Engineer: How does a small binder grip a mostly helical surface where greasy and aromatic side chains lie among polar and charged ones? The target is an ESAT-6-like protein from Bacilli, possibly one domain of it.

Target sequence: MAGAISLTPEELRSQASVYTTAASSIEAEIQKVSSTNDAIASTWQGQAFNAYLEQFEQLRANVKQMEELLVSVNQQLIAYANTVEERDVADKASFGF

Starting minibinder: SSEEEKKEARRAHLRLLVKIMRSLKGQDEEGARVVASMIRILASDFPEDFEDILKEVDEILAQ

This is the structural model for those sequences.
């Protein structure tokens, strides 16, 4: 029974916010690493640090892709919540209320 | 003491990276491996002092 386990529009929007919160949290952690890298750059030079910075750029690219995915899931859940809400309104109108 | 302050700051940095690595594990396996590489590079100046962190990284990757 699909209706027995359906989420309300508000429950769907609440679940959607988890994904944008996760994206923001990961971005904040990356910004902390970036700040720490700047501090290290003043005292650490050479091939090892350059290799580290190359890996950090790869991490930023991977994290950006994941953040975009999390935002996309948020958007899909919001769109589904809107669809469910529109059906609920239409169903009420069908009953003459 | 100055070397010890450097090691303490490095440990704090490494702990931040482990936190990020755990957040990525199960979600972005390639990203987690990149963070593991970063941890290993940063630990290389004092490898004996960070054996506990390097073991933790290996354990996370094995999950």
């Amino acid at each position: 029974m699909a209706g027995a386990i359906s989420l309300t529009p508000e429950e769907l929007r609440s679940q959607a916010s988890v994904y944008t919160t996760a994206a923001s949290s990961i971005e904040a952690e990356i910004q902390k690493v970036s700040s720490t890298n700047d501090a290290i750059a003043s005292t650490w030079q050479g091939q090892a640090f350059n290799a580290y910075l190359e890996q950090f750029e790869q991490l930023r690219a991977n994290v950006k892709q994941m953040e975009e995915l999390l935002v996309s899931v948020n958007q899909q859940l919001i769109a589904y919540a809107n669809t469910v809400e529109e059906r609920d309104v239409a169903d009420k109108a069908s009953f003459g209320f | 003491s100055s070397e010890e302050e450097k090691k303490e700051a490095r440990r704090a940095h490494l702990r931040l990276l482990v936190k990020i690595m755990r957040s990525l594990k199960g979600q972005d396996e390639e990203g987690a491996r990149v963070v593991a590489s970063m941890i290993r590079i940063l630990a290389s100046d004092f490898p004996e002092d960070f054996e506990d962190i390097l073991k933790e990284v290996d354990e996370i990757l094995a999950q």

Analyst: It has to cover the nonpolar groups without leaving polar ones buried and unpaired. Every structure and binding outcome here is predicted, not measured. The starting design has no reliable bound pose.

Engineer: After V34T/M38Q, in the binder's second helix, how well does it bind?

Analyst: Probably less well, by prediction. Both changes replace nonpolar side chains with polar ones, but neither design docks convincingly, so contacts cannot explain the drop. The start remains the working design.

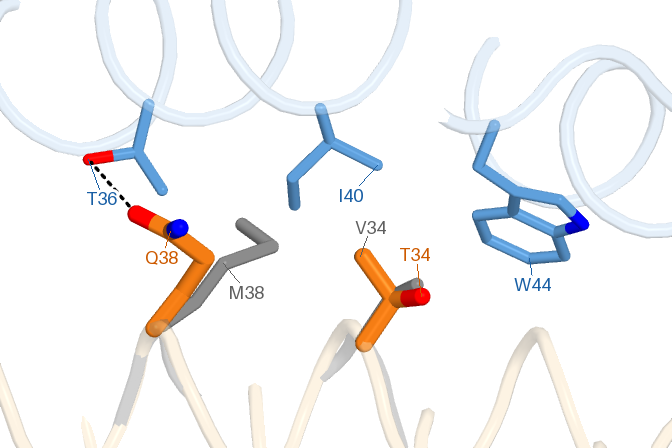
V34T/M38Q near target T36, I40 and W44, with the old binder laid onto the new pose, old side chains gray, new ones orange and target residues blue. Here and below, any dashes link polar atoms that lie close in one sampled model; the text goes by what most predictions agree on, which may be fewer bonds.

Engineer: What happens to binding with V34Q/D45E, on the same helix?

Analyst: It is predicted to go up, and a credible pose appears. Binder Q34 hydrogen-bonds to the backbone of target Q55 and lies against Q58 and L59, while binder E45 just grazes target W44. This step cannot apportion the credit, and both changes carry forward.

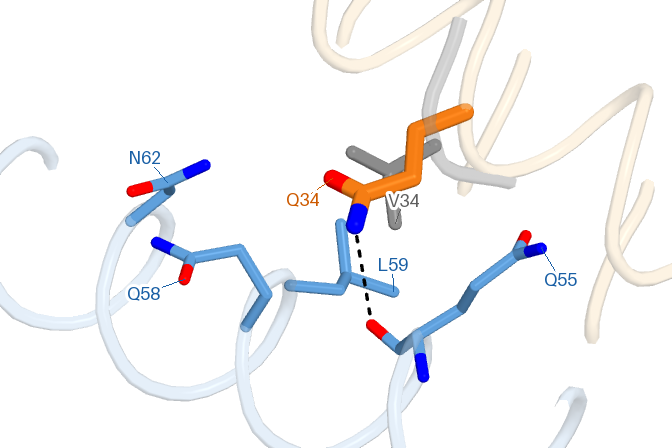
V34Q with target Q55, Q58, L59 and N62.

Engineer: Does L16R, in the first helix, make the binder more or less effective?

Analyst: Far less effective, by prediction. Binder L16 rests on target K32 and V33, and with arginine there is no dependable pose. A positive charge beside that lysine may be unfavorable in this design. Leucine stays.

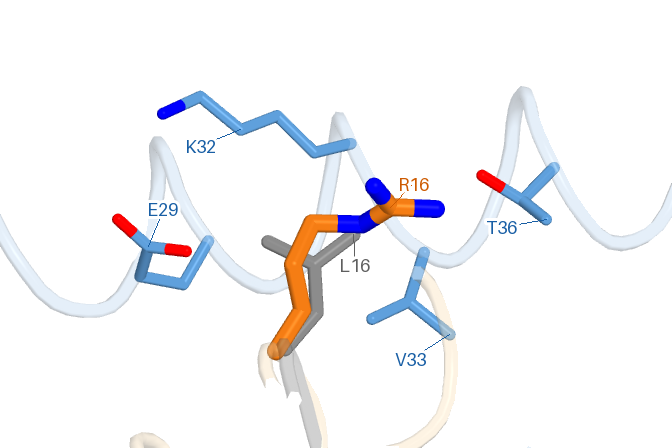
L16R laid onto the earlier pose, with target E29, K32, V33 and T36.

Engineer: How well does it bind after L17F/E45D?

Analyst: Much less well, the prediction says. Binder L17, in the first helix, touches target V33, and binder E45 skims target W44, but the variant has no clear placement. The ring may be too bulky or the aspartate too short. Neither is kept.

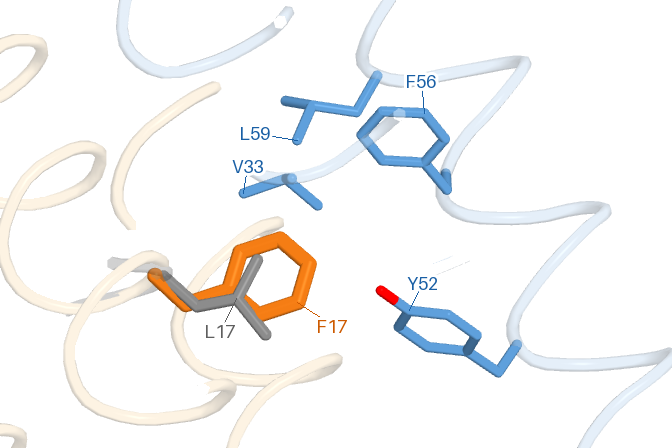
L17F with target V33, Y52, F56 and L59.

Engineer: What happens to binding in the L17V variant?

Analyst: Predicted binding rises. Valine meets target V33 just as leucine does, so the contacts alone don't explain the gain. A smaller side chain may let the helices settle together more easily. V17 joins the working design.

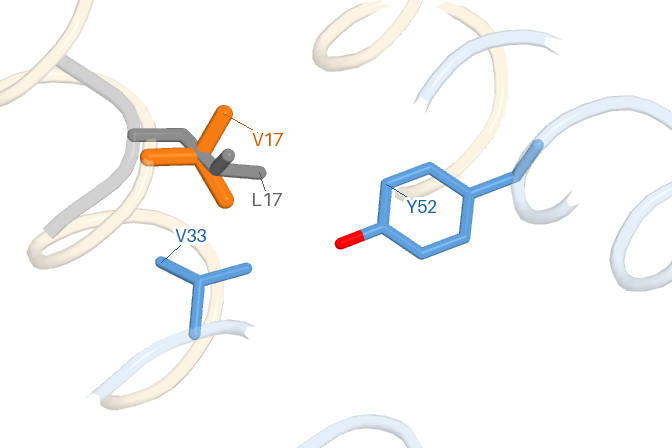
L17V with target V33 and Y52.

Engineer: Does V17M alter how effectively it binds?

Analyst: Yes, it is predicted to be less effective. Methionine still reaches target V33, but it is longer and more flexible. With valine ahead of leucine too, I infer that this spot prefers something compact. V17 stays.

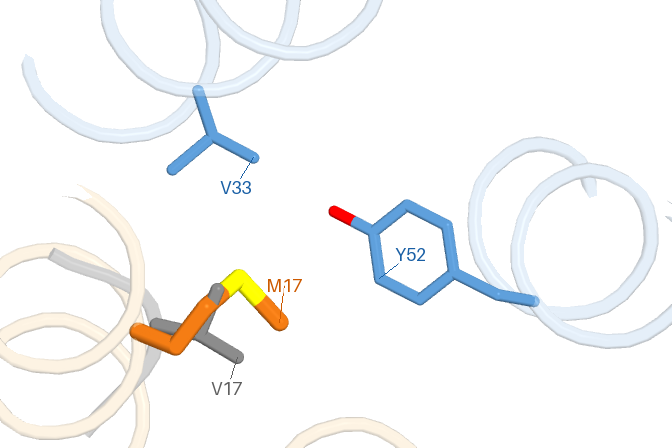
V17M with target V33 and Y52.

Engineer: After S23L, further along the first helix, how well does it bind?

Analyst: Better, by prediction. Serine's hydrogen bond to target E29 gives way to leucine lying across S25, I26 and E29, and the added burial plausibly outweighs that bond. Binder K6 and R10 also pick up target T43, although binder L16 leaves target K32 and binder I41 leaves target Y52. L23 carries forward.

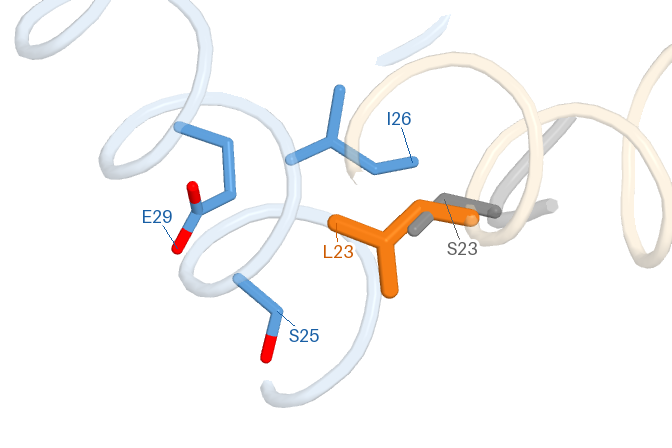
S23L with target S25, I26 and E29.

Engineer: What does L24F, next door, do to binding?

Analyst: Computed binding falls sharply. Leucine sits against target I26, V63 and M66, and phenylalanine exchanges I26 for L59. Further off, binder H13 loses its hydrogen bond to target W44, and binder R10 and L16 lose packing, as though the ring levers the helix out of place. L24 stays.

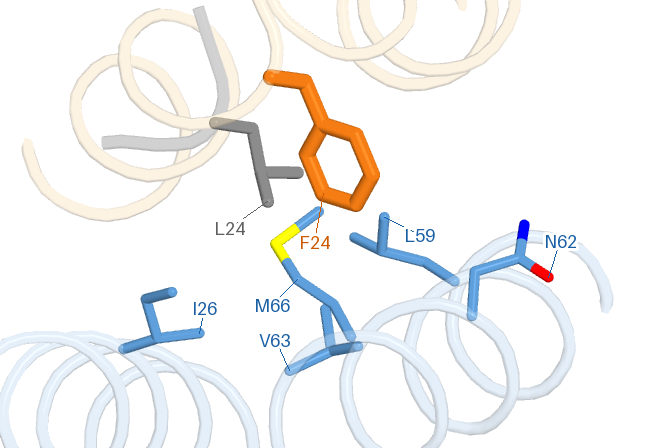
L24F with target I26, L59, V63 and M66.

Engineer: Does I20L/L24V, both in the first helix, leave the binder more or less effective?

Analyst: More effective, by prediction. Binder L20 covers target E29, I30 and V33 as isoleucine does, while V24 gives up leucine's packing and only brushes target M66. Binder H13 shifts toward target T36 and N37, and binder Q27 reaches target L70, though binder Q34 loses its bond to the target backbone. Less bulk may let the helix reseat, but neither change is isolated. Both are kept.

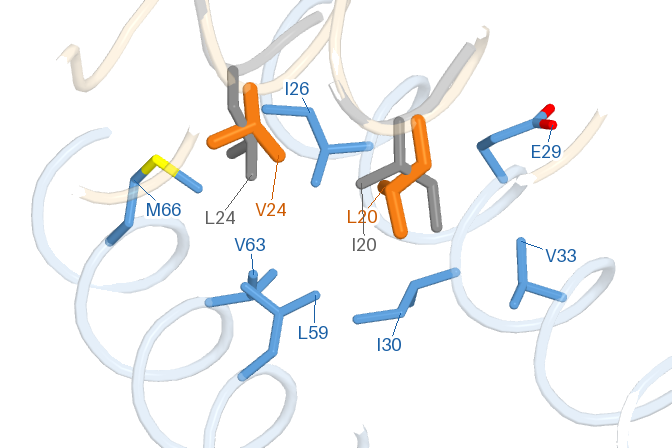
I20L/L24V with target I26, E29, I30, V33, V63 and M66.

Engineer: How well does it bind after R10K/H13N, earlier in that helix?

Analyst: It is expected to bind less well. Binder R10 hydrogen-bonds to the backbone of target T43, whereas lysine only leans on I40 and W44. Binder H13 hydrogen-bonds to target T36, N37 and Y52, and asparagine retains only the bond to N37. Either loss could matter, and the working design stands.

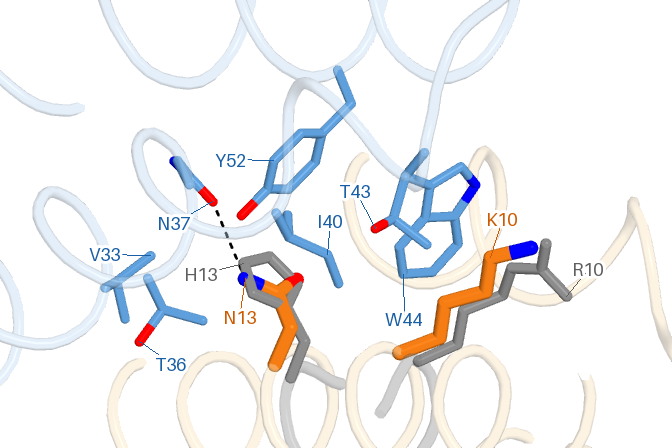
R10K/H13N with target T36, N37, I40, T43, W44 and Y52.

Engineer: What happens to binding in the H13F/L16R variant?

Analyst: It is predicted to stay put. Phenylalanine forfeits histidine's hydrogen bonds but spreads over target T36, N37, I40, W44 and Y52. Binder position 16 trades contact with target T36 for K32 and V33, and its arginine forms a salt bridge to target E29 despite the like charge of K32. Gains and losses may cancel. Neither change is adopted.

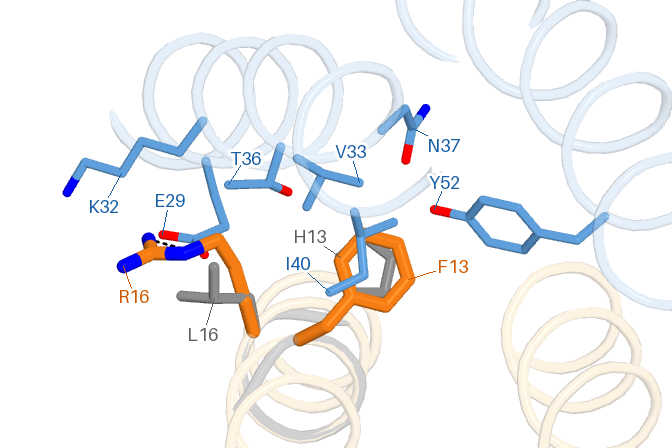
H13F/L16R with target E29, K32, T36, N37, I40 and Y52.

Engineer: Is the binder more or less effective with V24W/D28F, in the first helix and the loop after it?

Analyst: Far less effective, as modelled. Binder V24 and D28 hardly reach target M66. Both new rings meet target I26 and V63, with tryptophan also on I30 and L59 and phenylalanine on M66. But binder K19 loses its salt bridge to target E29, and binder L20 loses target I30. Filling this patch seems to displace neighboring contacts, and both changes are dropped.

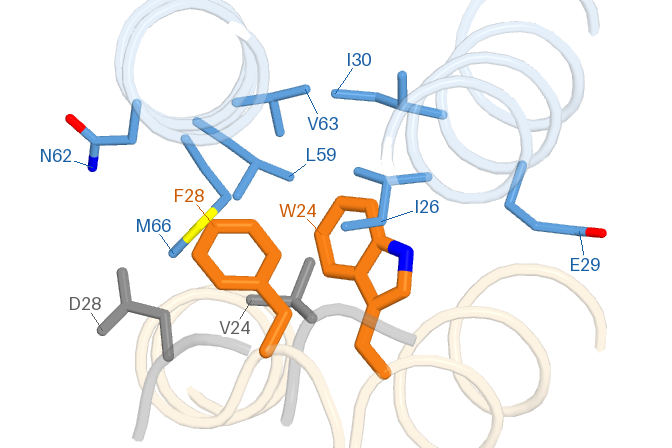
V24W/D28F with target I26, I30, L59, V63 and M66.

Engineer: After L42I, in the second helix, how well does it bind?

Analyst: About as well, by prediction. Both isomers nestle against target W44, F49 and Y52, so this aromatic cluster appears to tolerate either branching pattern. The working design keeps L42.

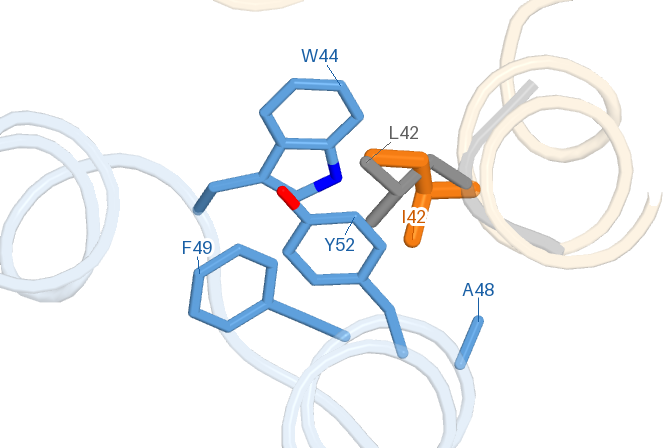
L42I with target W44, A48, F49 and Y52.

Engineer: What happens to binding with H13W/L42E?

Analyst: Predicted binding drops steeply, and no trustworthy pose remains. Tryptophan may crowd histidine's place by target T36, N37 and Y52, while glutamate would put a charge where leucine meets the aromatic cluster. Either could be responsible, and neither is kept.

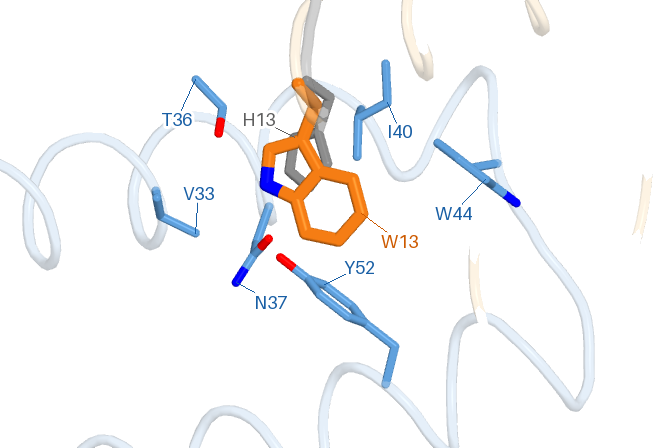
H13W laid onto the earlier pose, with target T36, N37, I40, W44 and Y52.

Engineer: Does H13F by itself alter the binder's effectiveness?

Analyst: Yes, it is predicted to be far less effective, with no settled pose. Phenylalanine cannot supply histidine's hydrogen bonds to target T36, N37 and Y52. Yet the same change is tolerated alongside L16R, which suggests that arginine compensates, perhaps through its salt bridge. Since L16R alone fares badly in an earlier design, its effect seems to depend on its surroundings. H13 stays.

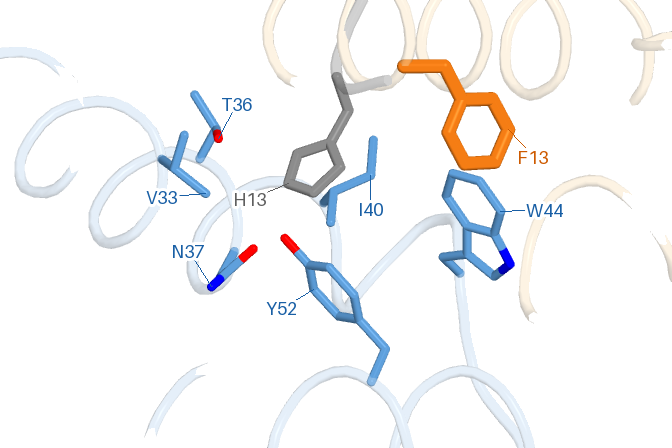
H13F laid onto the earlier pose, with target T36, N37, I40, W44 and Y52.

Engineer: How well does it bind after M38Q alone?

Analyst: Much less well, by prediction. Binder M38 stretches over target Y52, Q55, F56 and L59, and the variant no longer docks reliably. Glutamine has similar reach, so the likely cost is burying an amide against a mostly nonpolar surface. M38 stays.

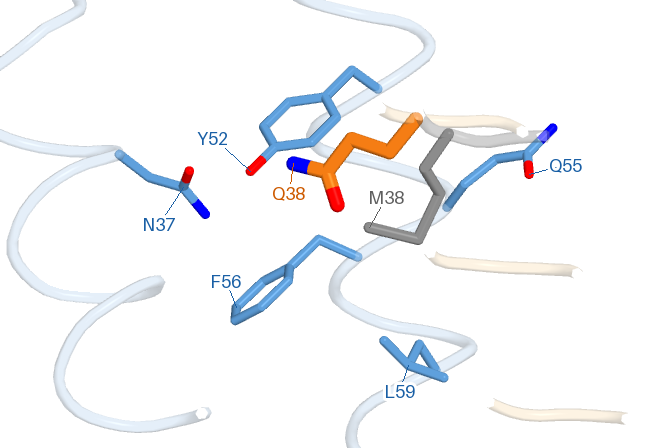
M38Q laid onto the earlier pose, with target Y52, Q55, F56 and L59.

Engineer: What does I41A, in the second helix, do to binding?

Analyst: Computed binding holds about level. Isoleucine rests on target A48 and Y52, while alanine scarcely reaches A48. Binder E45 loses a hydrogen bond to target W44, and binder H13 trades its bond to target T36 for one to W44. The interface apparently adjusts to the missing bulk. I41 is retained.

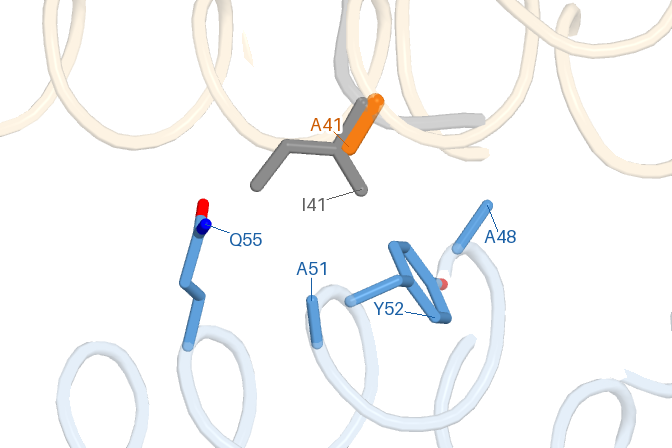
I41A with target A48, A51, Y52 and Q55.

Engineer: Does S37H, a turn earlier, make the binder more or less effective?

Analyst: About equally effective, by prediction. Serine has no lasting contact with the target, and histidine leans on target Q55, perhaps too peripherally to matter. S37 stays.

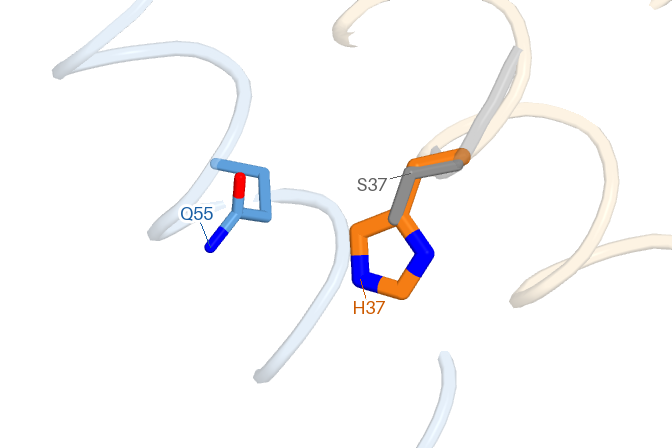
S37H with target Q55.

Engineer: Which design ranks highest overall?

Analyst: The one carrying L17V/I20L/S23L/L24V/V34Q/D45E. It is predicted to bind far better than the start, and its interface is modelled with confidence.

Final sequence: SSEEEKKEARRAHLRLVVKLMRLVKGQDEEGARQVASMIRILASEFPEDFEDILKEVDEILAQ

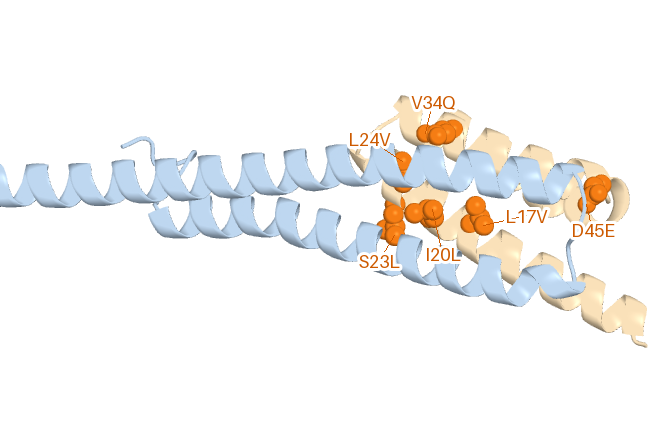
The whole final complex, with the target pale blue, the binder pale orange and side chains that differ from the start as orange spheres.

Engineer: So what does this target want from a binder?

Analyst: The predictions favor moderately sized nonpolar side chains along both helices. On the second, that means methionine at 38 against target Y52, F56 and L59, and leucine or isoleucine at 42 against target W44, F49 and Y52. On the first, they favor compact valine at 17 and leucine at 23 over target I26, with binder L20 covering target I30 and V33.

Around that core they favor polar groups with partners. Binder H13 bonds to target T36, N37 and Y52, binder R10 to the target T43 backbone, and binder K19 to target E29. Binder Q34 and E45, which arrive together, end up bonded to target N62 and W44 respectively. Binder positions 37 and 41 look more forgiving.

The predictions argue against a polar amide at binder position 38, aromatic bulk at 24, and removing the hydrogen bonds at 13 without compensation. A charge at 42 is suspect too, though it appears only in a paired change. On this surface, a larger side chain is a poor trade when its new contacts cost others along the helix.